Single edits to a nanobody against a bacterial STAS domain-containing protein

The target was a bacterial STAS domain-containing protein: MNLALNSSSLTSELAPGVSKPSTIVLQPSGALDRESREHFQQTLEEALDQAIEGVIVDLIWVEAIDAEGVTALVAGIEKAASLGKAISFQSMSHSTRIAMEAEWDRQRAIRFGSWSDRFKADLEHFLDNLAQ

The starting nanobody, numbered sequentially along its chain, was: EVQLVESGGGLVQPGGSLRLSCAASGFTLQLYIMSWVRQAPGKGLEWVSYIDNIGGSTNYADSVKGRFTISRDNSKNTLYLQMNSLRAEDTASYYCARVSNVRPEFDVWGQGTLVTVSS

Structure prediction before any mutation:
Amino acid sequence: MNLALNSSSLTSELAPGVSKPSTIVLQPSGALDRESREHFQQTLEEALDQAIEGVIVDLIWVEAIDAEGVTALVAGIEKAASLGKAISFQSMSHSTRIAMEAEWDRQRAIRFGSWSDRFKADLEHFLDNLAQ
Amino acid sequence: EVQLVESGGGLVQPGGSLRLSCAASGFTLQLYIMSWVRQAPGKGLEWVSYIDNIGGSTNYADSVKGRFTISRDNSKNTLYLQMNSLRAEDTASYYCARVSNVRPEFDVWGQGTLVTVSS
């Protein structure tokens, strides 16, 4: 897989001499499947560690994604959250986007209910904060 | 400094259109779920729409489906709400808000922009 590092135009604040990027763009290539999953996850984790804010995963060069690949992408979301970092995806096919949402909802439904219930809770929490 | 600034509100006739903008600074808009929320005069908050960070999927409140479109321009770090076929009940202050990636809450809010739909 190919790794694209550091879009230098994506910065929040940099002191002179600081080289740590605010956001890293990854562009994996080839197939994202069981055989490539571990390498992808390691590469993503390294990028999340290096980035100040987070990582954009650009799937423009990914030729195929199977169920193991979708699981790897969703695991990246969990990993970013555990590190207090942000993650997003671009150049995602319609079918991949549907599979990502379904896999994420499945994992969250096991633990916390559906994705739609998460959004309802966010609004309720916001309303509670405003009441003060 | 993380900041959201809304603009584009104003007075419009029923059936008219407006486009709201929300300029983000201090963070990369694309990395977050972003939402529009509105508050009609004398009423509580109403969620309007969101756009997610998993491929840019969108969702809308039933009251605005088919009339409003949320979008973003990543190169300008700006969120938009296109509002068509406006009705008197759309009169409200419109806020953009960032969804936290760690807790189920909105963690950054803009100041709001007023939309008045009146004959």

All structures and outcomes here were computed, and none was confirmed by experiment.

The first mutant carried F27R in CDR1, where the binder's Phe27 only grazed target Glu53. Predicted affinity fell sharply, and the model could no longer place the nanobody with confidence. So slight a contact hardly accounted for that loss. More probably the phenyl ring supported the fold of CDR1, a job for which a flexible, charged arginine was poorly suited.

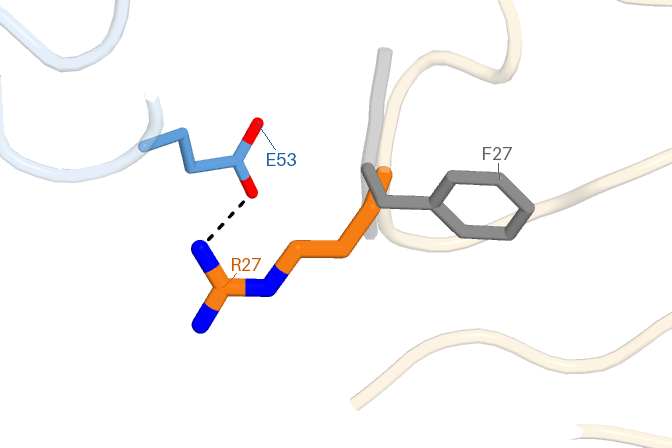
F27R beside target Glu53, with the old side chain in gray, the new one in orange and the target in blue. Each close-up shows one of several predicted models, with close polar atoms joined by dashes; some don't hold up in repeat predictions, and the text doesn't count them.

L31H, also in CDR1, replaced a leucine that lay against target Glu53, Gly54, Ala86 and Ile87. By the model, this mutant was far less likely to bind than the starting design, which remained the template. No reliable binding mode emerged. Leucine presumably covered a rather nonpolar patch there, which a flat, polar imidazole matched less well.

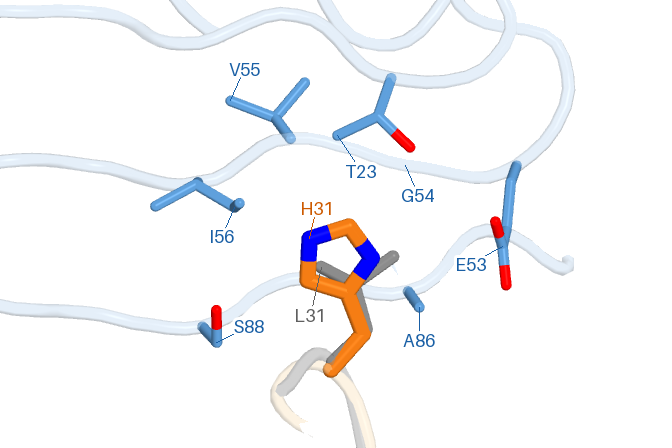
L31H laid onto the earlier design's pose, near target Glu53, Gly54, Ile56 and Ala86.

The edit S35N enlarged a CDR1 serine that had no consistent contact with the target. Predicted affinity stayed about the same, and the edit was not kept. Asn35 likewise found no lasting partner. Elsewhere, binder Pro104 picked up target Arg118 while binder Leu45 let go of target Leu130, an exchange that apparently made little difference.

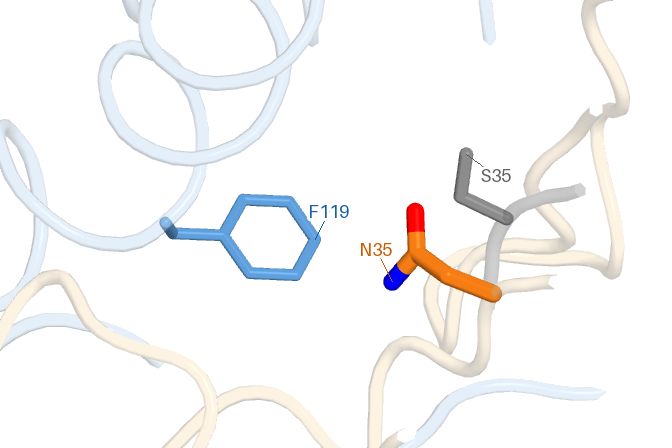
S35N, shown with target Phe119.

With L31Q, glutamine took the place of the leucine resting on target Glu53, Gly54, Ala86 and Ile87. The mutant was expected to be a much weaker binder, and its position on the target became uncertain. An amide pays for leaving water unless it finds hydrogen-bond partners, and this patch may have offered none in a usable geometry.

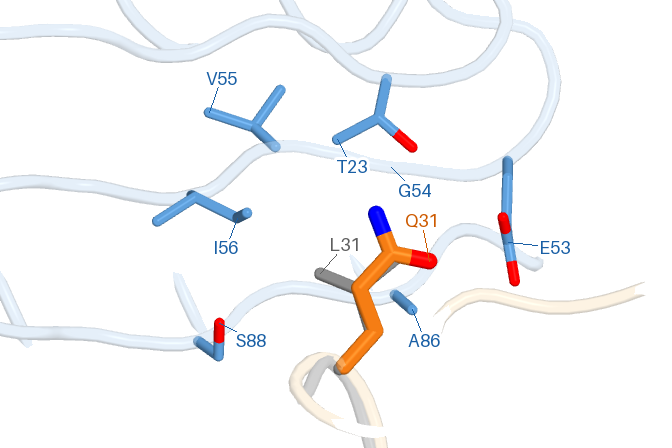
L31Q superimposed on the earlier design's pose, with target Glu53, Gly54, Ala86 and Ser88.

L31K put a positive charge at the same position, where the leucine's neighbors included the acidic target Glu53. Predicted affinity dropped far below the template's. The model settled on no convincing complex, so there was no evidence of a salt bridge. Any attraction to the glutamate was probably outweighed by lost packing and the cost of partly burying a charge.

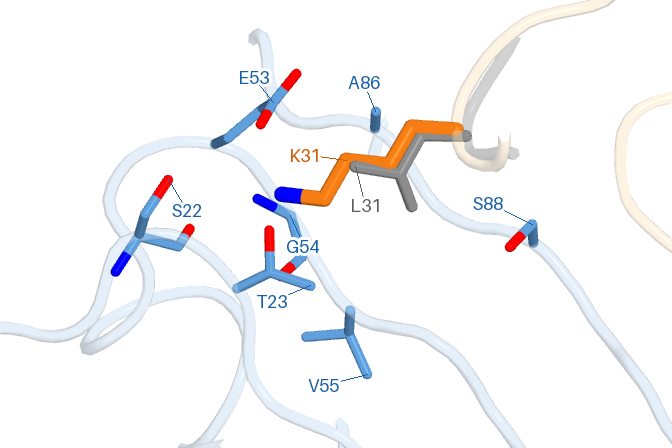
L31K laid onto the earlier design's pose, among target Thr23, Glu53, Gly54 and Ala86.

In CDR2, S57H replaced a serine that was hydrogen-bonded to target Arg97. This mutant was more likely to bind, by the model, and became the template. His57 lay against the arginine, and binder Asp52 gained a salt bridge to that same residue, although binder Ile54 lost touch with target Ile77. The ring may have offered the arginine a broader surface than serine could, holding it within reach of the aspartate.

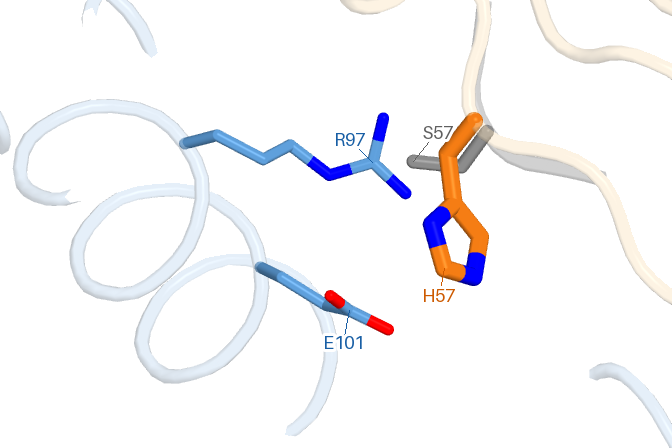
S57H with target Arg97 and Glu101.

On the new template, T28S removed a methyl group from a CDR1 threonine that bonded to target Glu53 through both its backbone and its hydroxyl. Predicted affinity fell steeply. Ser28 kept those hydrogen bonds, and the only contact lost was between binder Leu31 and target Gly54. The branched threonine may have helped to set the loop's shape, but the contacts did not explain the size of the effect.

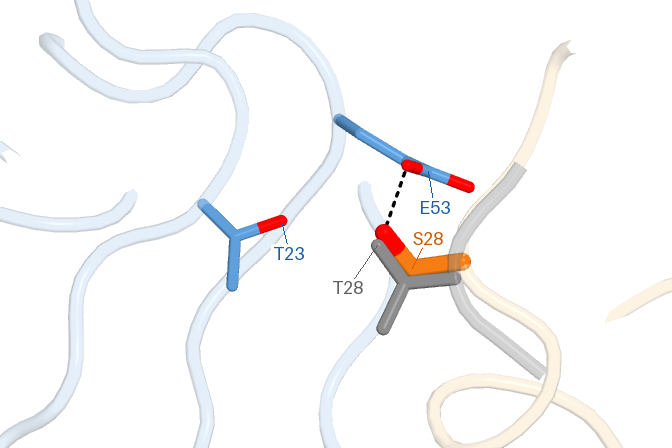
T28S next to target Thr23 and Glu53.

L31H was then made again, now alongside His57, removing the leucine that met target Glu53, Gly54, Ala86 and Ile87. Once more the model made the mutant far less likely to bind, and gave it no dependable placement. The gain in CDR2 evidently could not make up for a polar ring at this CDR1 position.

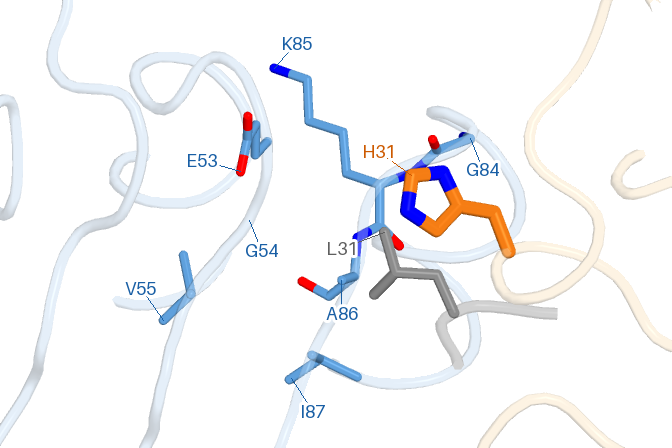
L31H with target Glu53, Gly54, Ala86 and Ile87.

G55S added a side chain to a CDR2 glycine whose backbone was hydrogen-bonded to that of target Phe89. The result was expected to be a weaker binder than the template. Ser55 touched target Met92 and Arg97 and bonded to target Glu101, and binder Gln30 and Ile54 gained contacts too. However, both position 55 and binder Asn53 lost their backbone bonds to target Phe89, Asn53 stopped resting on target Ser88, and the salt bridge from binder Asp52 disappeared. Glycine probably allowed a turn that serine distorted, and the new contacts did not repay the lost backbone pairing.

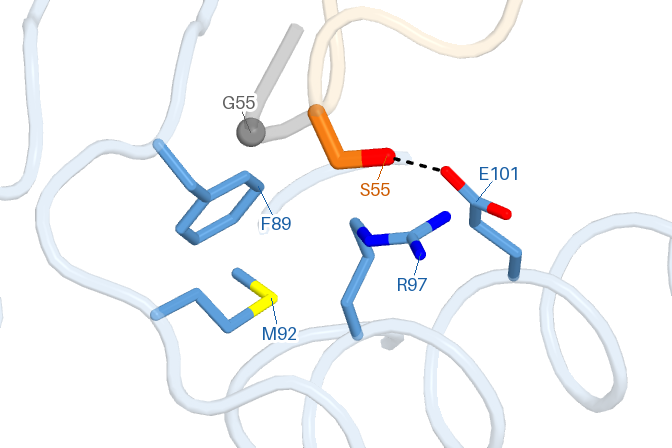
G55S amid target Phe89, Met92, Arg97 and Glu101.

The next edit, H57L, exchanged the histidine lying against target Arg97 for an aliphatic side chain. Predicted affinity fell, so histidine stayed. Leu57 still touched the arginine, but binder Asn53 lost a backbone hydrogen bond to target Ser88. Since histidine outdid both serine and leucine, the arginine seemed to prefer a flat, polar ring to either a small hydroxyl or plain hydrophobic bulk.

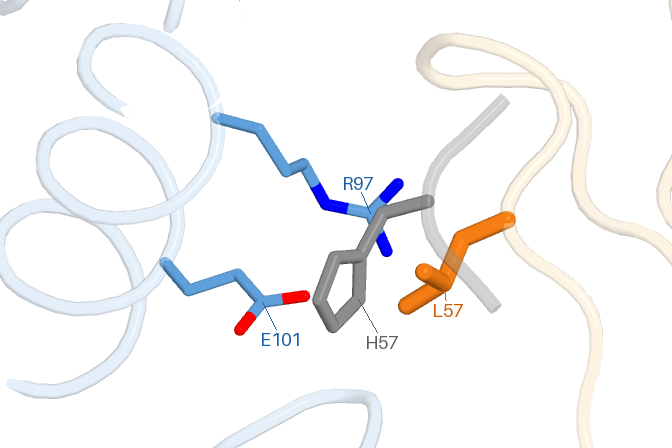
H57L beside target Arg97 and Glu101.

D52E lengthened, by one methylene, the CDR2 aspartate that formed the salt bridge with target Arg97. Although the charge was conserved, the mutant was much less likely to bind, by the model, and no trustworthy complex was obtained. This suggested that the carboxylate had to sit at a particular distance from the backbone, either to meet the arginine or to fit within the loop.

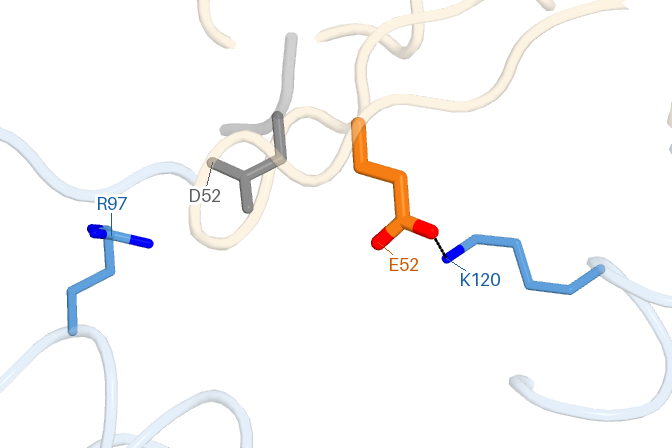
D52E with target Arg97 and Lys120.

D52W swapped that same partner of target Arg97 for a large, neutral indole. A far weaker binder was expected, and the model could not dock it with any certainty. Tryptophan could form no salt bridge and probably crowded the site. Taken with the glutamate result, it pointed to a need for a short side chain here, likely an acidic one.

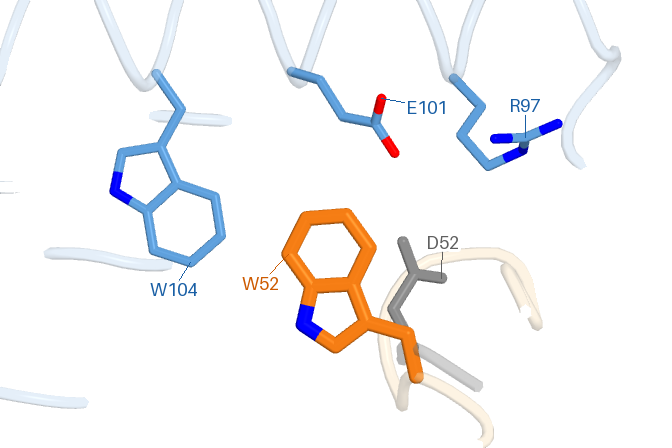
D52W near target Arg97, Glu101 and Trp104.

Back in CDR1, L31N offered target Glu53, Gly54, Ala86 and Ile87 an amide of roughly the same shape as the leucine they had touched. Predicted affinity fell heavily, leaving no well-defined arrangement of the two proteins. Histidine, glutamine, lysine and asparagine differed in size and charge but were all polar, so the simplest reading was that this position depended on leucine's hydrophobicity.

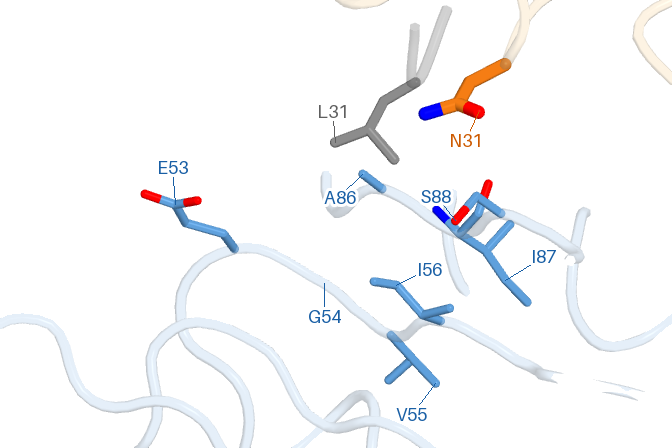
L31N among target Glu53, Gly54, Ala86 and Ile87.

N53H altered a CDR2 asparagine that ran along a target strand, hydrogen-bonding to the backbone of Ile87, leaning on Ser88, and using its own backbone to bond with Ser88 and Phe89. Predicted affinity rose, and the edit joined S57H in the template. His53 kept the packing against target Ser88 and the backbone pairing with Phe89, but gave up the other hydrogen bonds. Meanwhile binder Tyr50 came against target Leu123. The ring perhaps seated CDR2 in a way that favored this hydrophobic contact, and the lost polar bonds may have been worth little in competition with water.

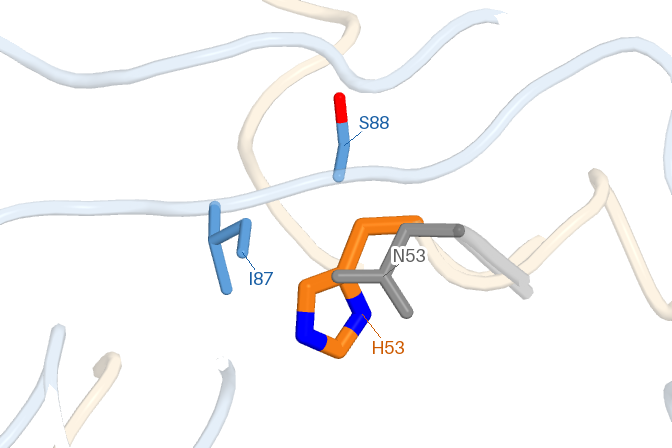
N53H alongside target Ile87 and Ser88.

In CDR3, P104Y replaced a proline that sat against target Phe119 and Asp122. The model rated this mutant less likely to bind, and it was not carried forward. Tyr104 reached target Trp115 instead, and the nanobody shifted on the target. Binder Asn101 and Trp109 gained contacts with target Ala86 and Phe126, respectively, but binder Tyr50 and Val99 both left target Leu123, and binder Phe106 left target Leu127. Accommodating the larger ring, or losing proline's stiffness, probably pulled the binder off these helical leucines.

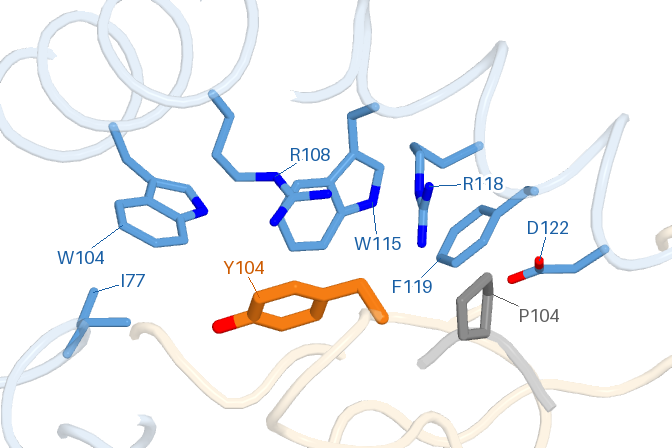
P104Y with target Trp115, Arg118, Phe119 and Asp122.

V99L extended a CDR3 valine that touched target Phe119 and Leu123. This mutant was expected to be a stronger binder, and the edit was kept. Leu99 itself retained only target Leu123, and the gains lay elsewhere. Binder Tyr50 bonded to the backbone of target Ser116 and lay against target Lys120, while binder Asp52 met target Phe119. In exchange, binder Gln30 lost its backbone bond to target Ser88, and binder Ile54 lost target Met100. The longer side chain may have adjusted how the target's helix rested on the nanobody, bringing it closer to CDR2.

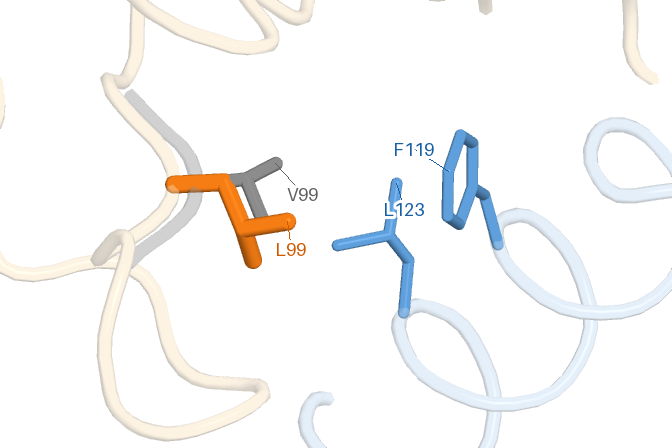
V99L beside target Phe119 and Leu123.

The best design overall combined S57H, N53H and V99L. Its interface was modelled with confidence, and its predicted affinity was far above that of the starting nanobody. Its sequence was: EVQLVESGGGLVQPGGSLRLSCAASGFTLQLYIMSWVRQAPGKGLEWVSYIDHIGGHTNYADSVKGRFTISRDNSKNTLYLQMNSLRAEDTASYYCARLSNVRPEFDVWGQGTLVTVSS

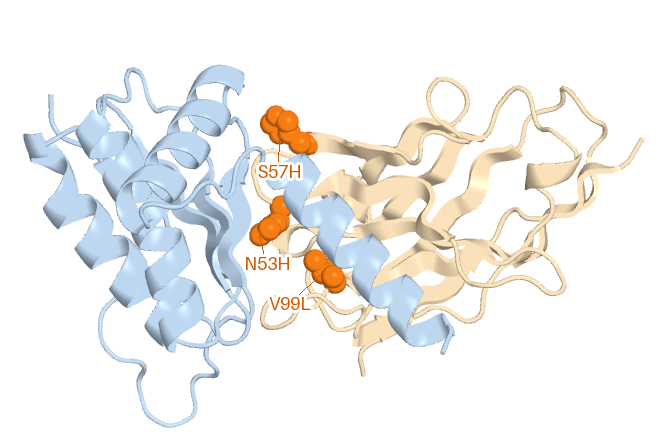
The whole final complex, with the target in pale blue, the binder in pale orange and the side chains changed by S57H, N53H and V99L as orange spheres.

Taken together, the predictions favored a binder that held three neighboring parts of this target. At the patch formed by target Glu53, Gly54, Ala86 and Ile87, they favored leucine at binder position 31, with Thr28 and Tyr32 hydrogen-bonding to the glutamate and Phe27 probably supporting the loop. No other hydrophobic residue was tried at position 31, so whether leucine itself was required remained open.

Around target Ser88, Phe89 and Arg97, the predictions favored a CDR2 that paired its backbone with the strand through His53 and Gly55, and surrounded the arginine with the short acid Asp52, the hydrophobic Ile54 and the ring of His57. The helical surface bearing target Phe119, Leu123, Phe126 and Leu127 was best covered by aliphatic and aromatic side chains. These were binder Ile33, Tyr50, Leu99 and Phe106, together with framework Val37, Leu45, Trp47 and Trp109, though of these positions only 99 was tested by an edit.

The things to avoid, by the model, were polar or charged residues at binder position 31, arginine at 27, serine at 28 or 55, larger side chains at 52, leucine at 57 and tyrosine at 104. What the predictions favored was a modest increase in size at 53, 57 and 99 that preserved the backbone pairing with target Phe89 and the hydrophobic hold on the helix.